Mutations in a minibinder against an Aquabacterium DUF3297 family protein

The target is a DUF3297 family protein from Aquabacterium sp., or possibly one domain of it.

Target sequence: MSDTPQQAPALPDHLSIDPRSPHFNASVFERDVGIRFNDKERVDVEEYCISEGWIKVAAGKKVDRKGKALLIKLKGKVEVFYK

The site combines nonpolar residues (I17, P19, F24, F29) with acidic ones (E30, D32, E46) and exposed backbone. A 94-residue minibinder meets it mainly through helices 1 and 4.

Starting design: QESRRERRRRIREAIEAMIAWVELLLRVLERRGDDEDAIRALRRVLRFLREGDLRRAYEVFLEFLRRVRNPPSSLKRQFRAMIRVFEEALREMQ

The predicted pose of the binder on its target:
Amino acid sequence: MSDTPQQAPALPDHLSIDPRSPHFNASVFERDVGIRFNDKERVDVEEYCISEGWIKVAAGKKVDRKGKALLIKLKGKVEVFYK
Amino acid sequence: QESRRERRRRIREAIEAMIAWVELLLRVLERRGDDEDAIRALRRVLRFLREGDLRRAYEVFLEFLRRVRNPPSSLKRQFRAMIRVFEEALREMQ
Repeated sequence: MSDTPQQAPALPDHLSIDPRSPHFNASVFERDVGIRFNDKERVDVEEYCISEGWIKVAAGKKVDRKGKALLIKLKGKVEVFYK
Repeated sequence: QESRRERRRRIREAIEAMIAWVELLLRVLERRGDDEDAIRALRRVLRFLREGDLRRAYEVFLEFLRRVRNPPSSLKRQFRAMIRVFEEALREMQ
């Protein structure tokens, strides 16, 4: 049983910050969300999957041949939490 | 021909996603009640998005970013993502 009233949805296993993604969930972002990768909090995560153990981050300002942001997938332990 | 129809669909879907995001953000800021200038700018973004005027929506969104106070870090990430979404959609319109 949580110590606080349930005000936010459970954090999903797979989430993207891109509103065009099928893994986007706007209601999750009503509160600040923290993401730890290999026990260190990161603020540059664009997509994560806890069960598969990866995050995706932008490769600086690089884009692919279609002009979309180039993402790098990093494999490791993923933990998510509301701040 | 076929690519034009697909491009317009992608633009429309992007605008619909942006509208949903802006509506959520408005709820968050209005609950806080302490950033009237940012709220007013964001309402203008929403209006331009609903009208399909993506260029003006983007210009006002950049004004909103200058005015919003103390955004949490997860919201800052979403701002950067939204800038990218705006720029990609505007590029597709050209």

Nothing here was measured; structures and outcomes alike are computed predictions. Each mutant is made from, and compared with, the best design so far. Mutations always refer to the binder.

Following S74->T, R84->E and V85->T, the target is predicted to be bound worse than by the starting design. No reliable pose emerges. R84 originally forms a salt bridge with target E46, so glutamate may bring repulsion, though the mutations at S74 (against target D32) and V85 (against target P19) could contribute.

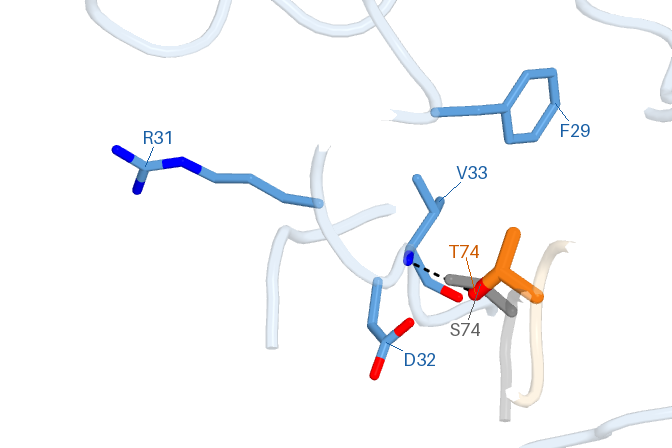
S74->T is shown with target F29, R31, D32 and V33, with the old side chain gray, the new one orange and target residues blue. Here and below, any dashes link polar atoms that lie close in one sampled model; only those that persist from model to model count as bonds in the text.

According to the prediction, the Q78->E, A81->W, V85->P mutant binds worse. Its placement is uncertain. These helix 4 positions originally rest on target F29, I17 and P19, respectively; proline may distort the helix, and tryptophan may be too bulky.

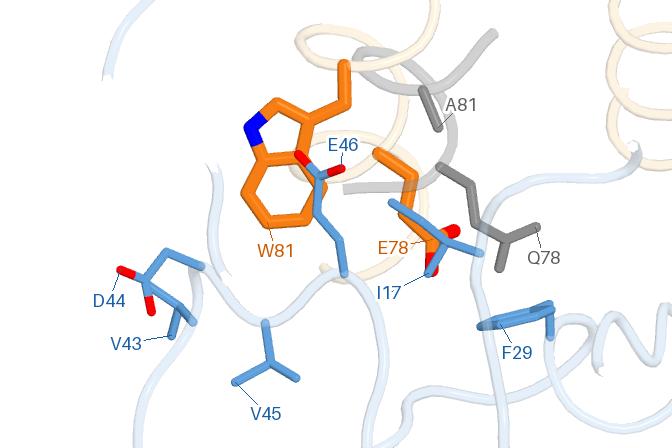
A81->W and Q78->E are shown with target I17, F29 and V43 to E46.

When S73->D and R84->Q are introduced, predicted binding declines. The pose is again unresolved. Aspartate adds negative charge where the S73 backbone hydrogen-bonds to target D32, and glutamine cannot form a salt bridge with target E46; either could be costly.

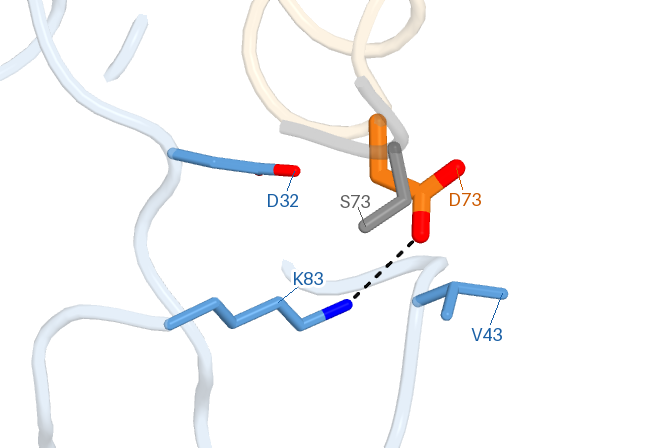
S73->D is shown with target D32, V43 and K83.

Swapped into the starting design, A17->V and R84->L impair modelled binding. No dependable complex results. Binder A17, in helix 1, only grazes target P19 and R20, so removing the charge that faces target E46 seems the likelier cause.

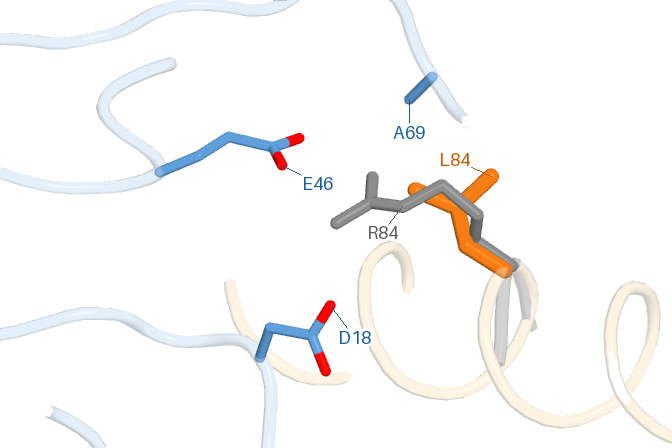
R84->L is shown with target D18, E46 and A69, the mutant overlaid on the earlier pose.

The predicted effect of V28->I and R91->L is roughly neutral. Isoleucine lies against target E30 as valine did, while leucine trades a hydrogen bond to the target G67 backbone for packing. That bond appears dispensable, but neither mutation is kept.

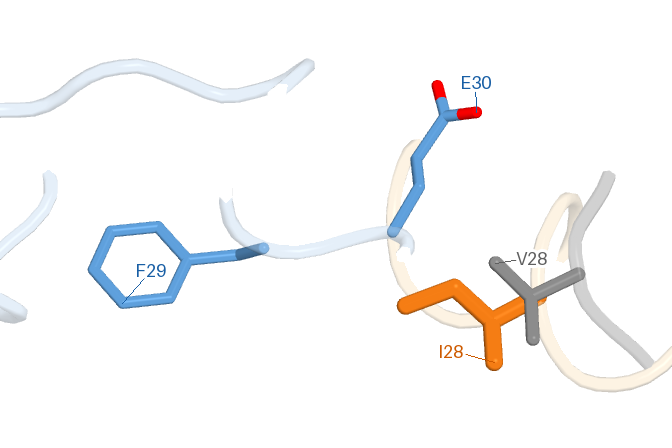
V28->I is shown with target F29 and E30.

What L24->N, S74->T and R84->I are predicted to do to binding is weaken it. Without a trustworthy pose, the cause is unclear. Asparagine puts a polar group where L24 contacts target A26, and isoleucine removes the charge paired with target E46.

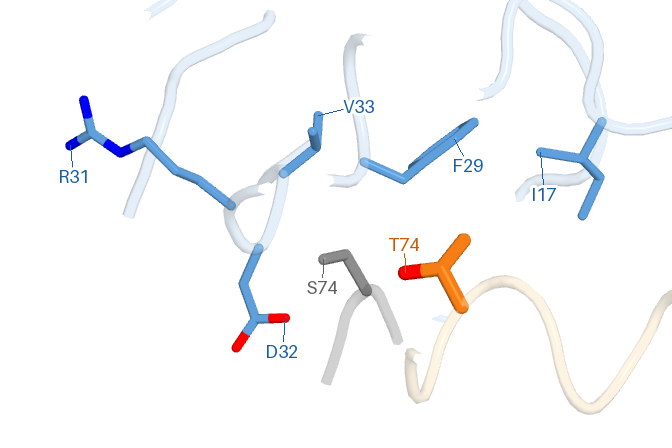
S74->T is shown with target I17, F29 and R31 to V33.

Following R31->H, A81->L and M82->K, the target is expected to be bound far worse. The binder cannot be placed with confidence. Histidine probably forfeits binder R31's salt bridge with target E30, and lysine brings charge to a nonpolar contact with target P19; the role of leucine cannot be separated.

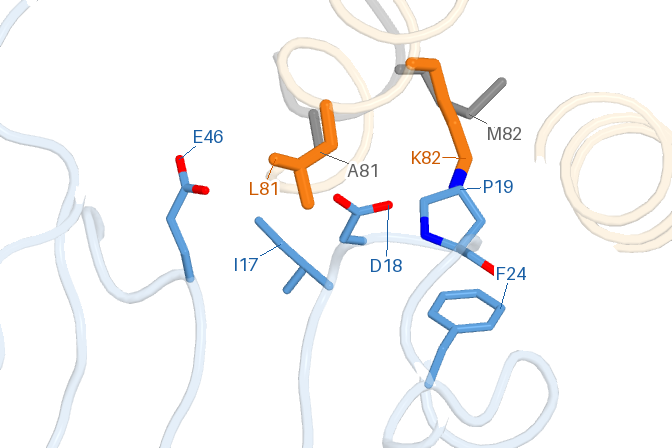
A81->L and M82->K are shown with target I17 to P19, F24 and E46, the mutant overlaid on the earlier pose.

According to the prediction, the A81->G, E88->L, R91->L mutant binds worse. It has no settled pose. R91->L was tolerated earlier, which points toward the others: glycine removes the methyl group against target I17 and may loosen the helix, while L88 cannot pair with target R20.

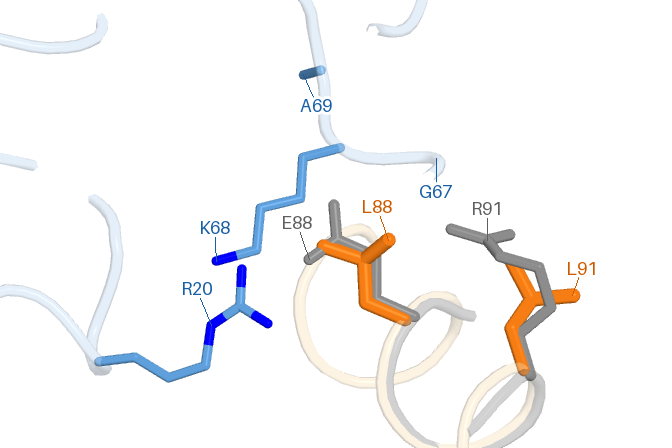
E88->L and R91->L are shown with target R20 and G67 to A69, the mutant overlaid on the earlier pose.

When R80->Q and R84->N are introduced, computed binding declines. The geometry remains uncertain. R80 has no persistent target contact in the starting design, so suspicion again falls on position 84, where asparagine is short and uncharged.

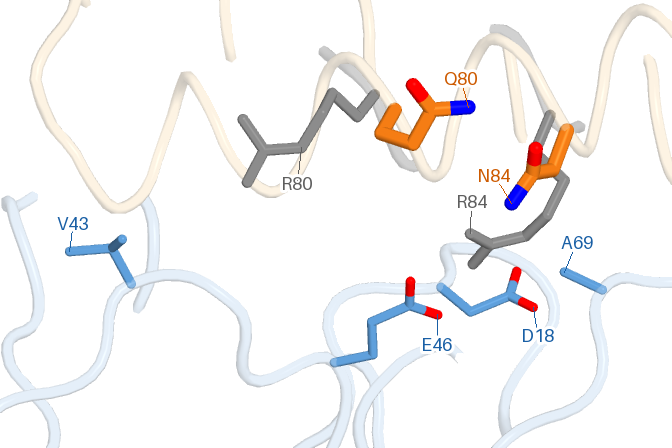
R84->N and R80->Q are shown with target D18, V43, E46 and A69.

Swapped into the starting design, A20->T, A81->F and E88->Q greatly boost predicted binding. Where alanine reached only target I17, F81 covers I17, D18 and P19. Binder T20 gains packing against target P19 and F24, and binder W21 now engages target I17. Q88 gives up the salt bridge with target R20. Fuller burial of the nonpolar patch plausibly explains the gain, though no mutation is isolated. All three are carried forward.

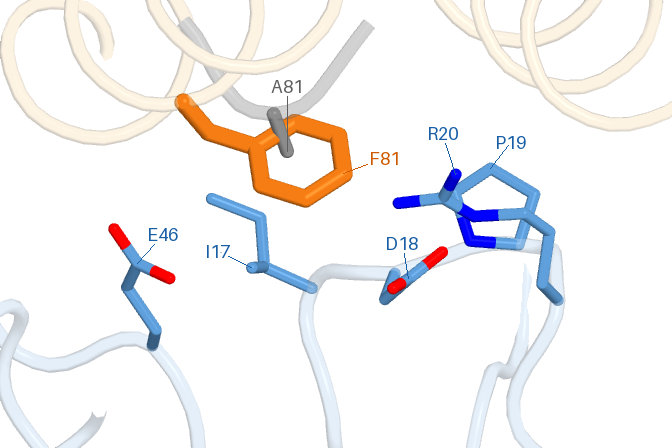
A81->F is shown with target I17 to R20 and E46.

The predicted effect of P72->T and S74->T is positive. T72, in the loop before helix 4, packs against target D32, which proline only brushed. T74 keeps serine's hydrogen bond to D32, adds bonds to the target backbone at R31 and V33, and contacts target F29. Threonine suits such a spot, offering both a hydroxyl and a methyl group, so its earlier losses may reflect the accompanying mutations. This becomes the best design so far.

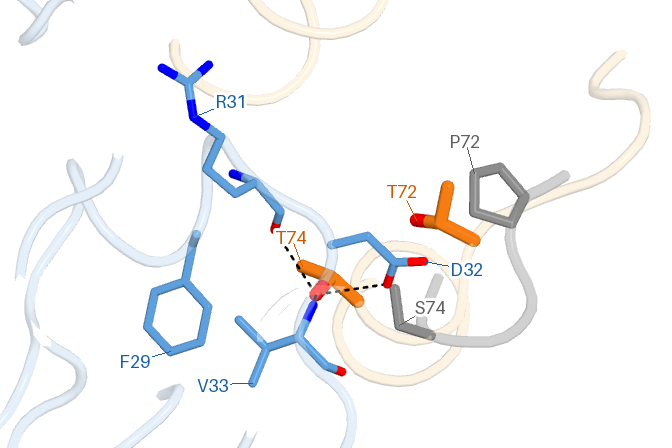
S74->T and P72->T are shown with target F29 and R31 to V33.

What L24->P and Q88->F are predicted to do to binding is weaken it sharply. In the best design so far, Q88 hydrogen-bonds to the target backbone at K66 and K68; phenylalanine merely leans on K66. P24 loses leucine's contact with target E30 and may distort helix 1, where W21 lets go of target I17.

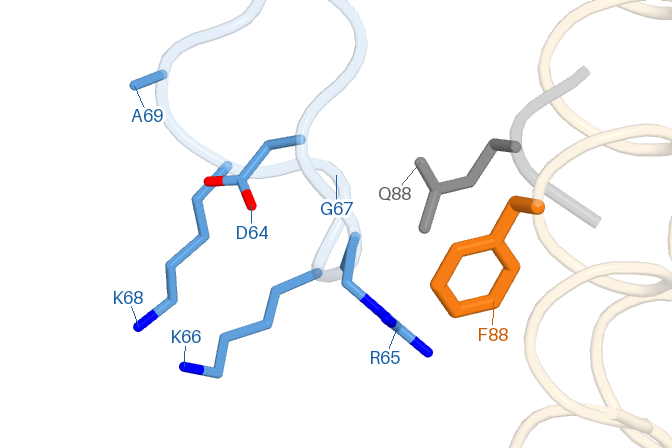
Q88->F is shown with target D64 to A69.

Following W21->L, I39->V and E92->L, the target is predicted to be bound about as well as by the best design so far. L21 retains target P19 and F24 but loses I17 and F29; the other two positions lie off the interface. The contacts do not explain this tolerance, and the mutations are not kept.

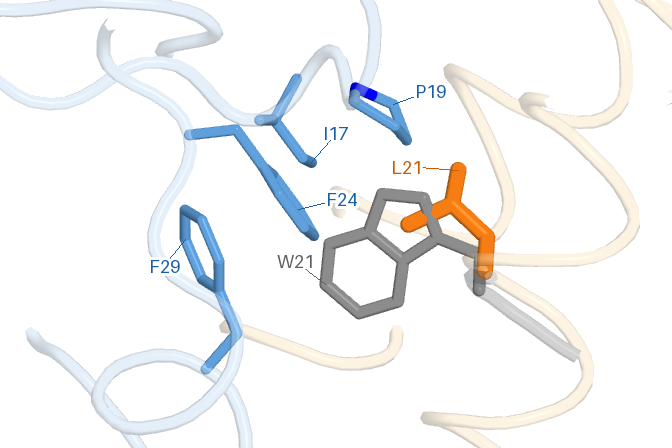
W21->L is shown with target I17, P19, F24 and F29.

According to the prediction, the E13->L, L24->T, R91->E mutant binds far worse. T24 contacts target F24, A26 and F29 but no longer E30, and W21 again disengages from target I17, suggesting that leucine helps seat helix 1. However, E91 also loses contact with target G67, while position 13 stays peripheral.

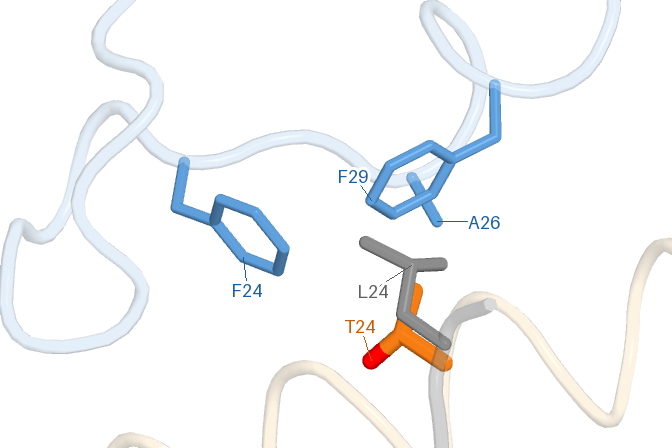
L24->T is shown with target F24, A26 and F29, the old binder overlaid on the new pose.

When R80->K, R84->Q and Q88->P are introduced, modelled binding declines. K80 loses arginine's contact with target D44, Q84 only skims target E46, and P88 cannot make glutamine's hydrogen bonds to the target backbone. Any of these losses along helix 4 could matter.

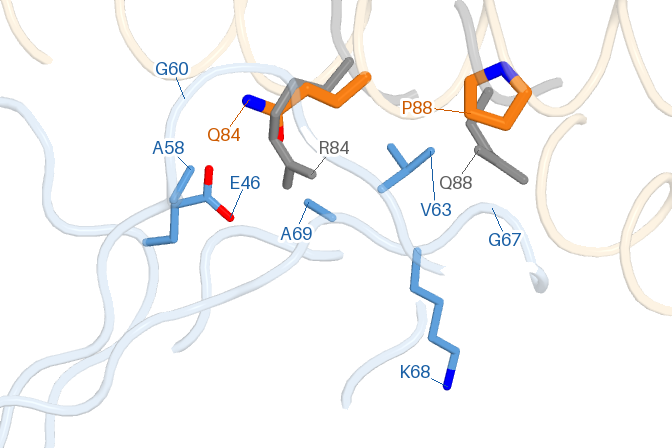
R84->Q and Q88->P are shown with target E46, A58, G60, V63 and G67 to A69.

Swapped into the best design so far, R10->D and R84->M impair predicted binding. Methionine packs against target A58 in place of the salt bridge to E46. Position 10 has no lasting target contact before or after, making this the clearest suggestion that position 84 needs its charge.

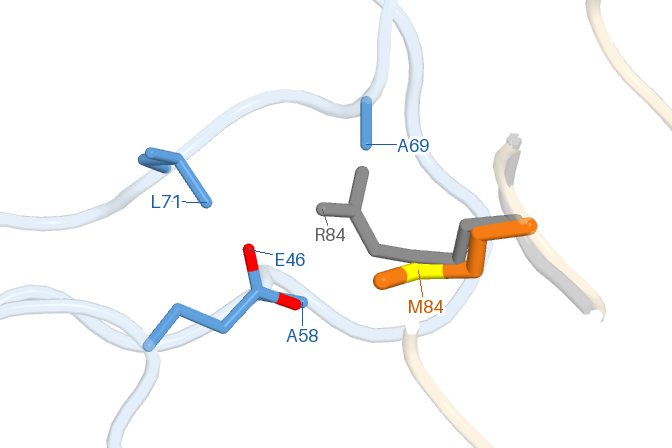
R84->M is shown with target E46, A58, A69 and L71.

The computed effect of R80->Q and R84->I is strongly negative. I84 preserves packing on target A69, but the contacts with target E46 and D44 both vanish. A new salt bridge from binder E87 to target K61 apparently cannot replace arginines facing this acidic stretch.

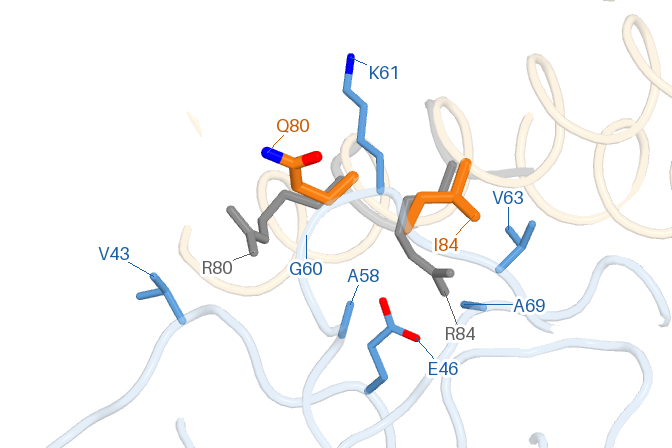
R84->I and R80->Q are shown with target V43, E46, A58, G60, K61, V63 and A69.

What R80->K, F81->H and Q88->S are predicted to do to binding is weaken it greatly. H81 keeps target I17 and hydrogen-bonds to E46 but leaves D18 and P19, and binder W21 loses much of its packing. K80 misses target D44, and S88 scarcely reaches target K66. A more polar ring may suit the nonpolar patch poorly, though the blame is shared.

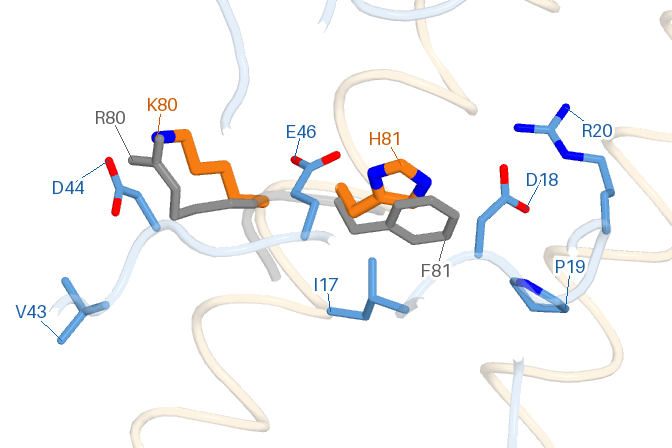
F81->H and R80->K are shown with target I17 to R20, V43, D44 and E46.

The best design overall carries A20->T, P72->T, S74->T, A81->F and E88->Q. It is predicted to bind far better than the starting design, with a confidently modelled interface.

Final design: QESRRERRRRIREAIEAMITWVELLLRVLERRGDDEDAIRALRRVLRFLREGDLRRAYEVFLEFLRRVRNPTSTLKRQFRFMIRVFEQALREMQ

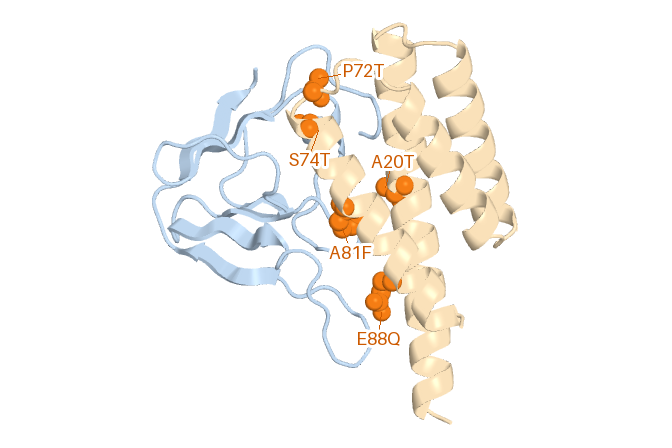
The final complex is shown with the target pale blue, the binder pale orange and the mutated side chains as orange spheres.

The predictions favor a binder that covers target I17, P19 and F24 with F81 and T20, supported by tryptophan or leucine at 21, and that keeps L24 against target A26 and F29. They favor threonines at 72 and 74 around target D32, and glutamine at 88 to reach the backbone of target K66 and K68. Arginine is preferred near the target's acids, above all at 84 against E46, and more tentatively at 31 against E30 and 80 against D44. They disfavor replacing R84, placing proline within the contacting helices, and putting polar residues at 24 or 81. Because the mutations come in groups, these preferences for individual positions remain inferences.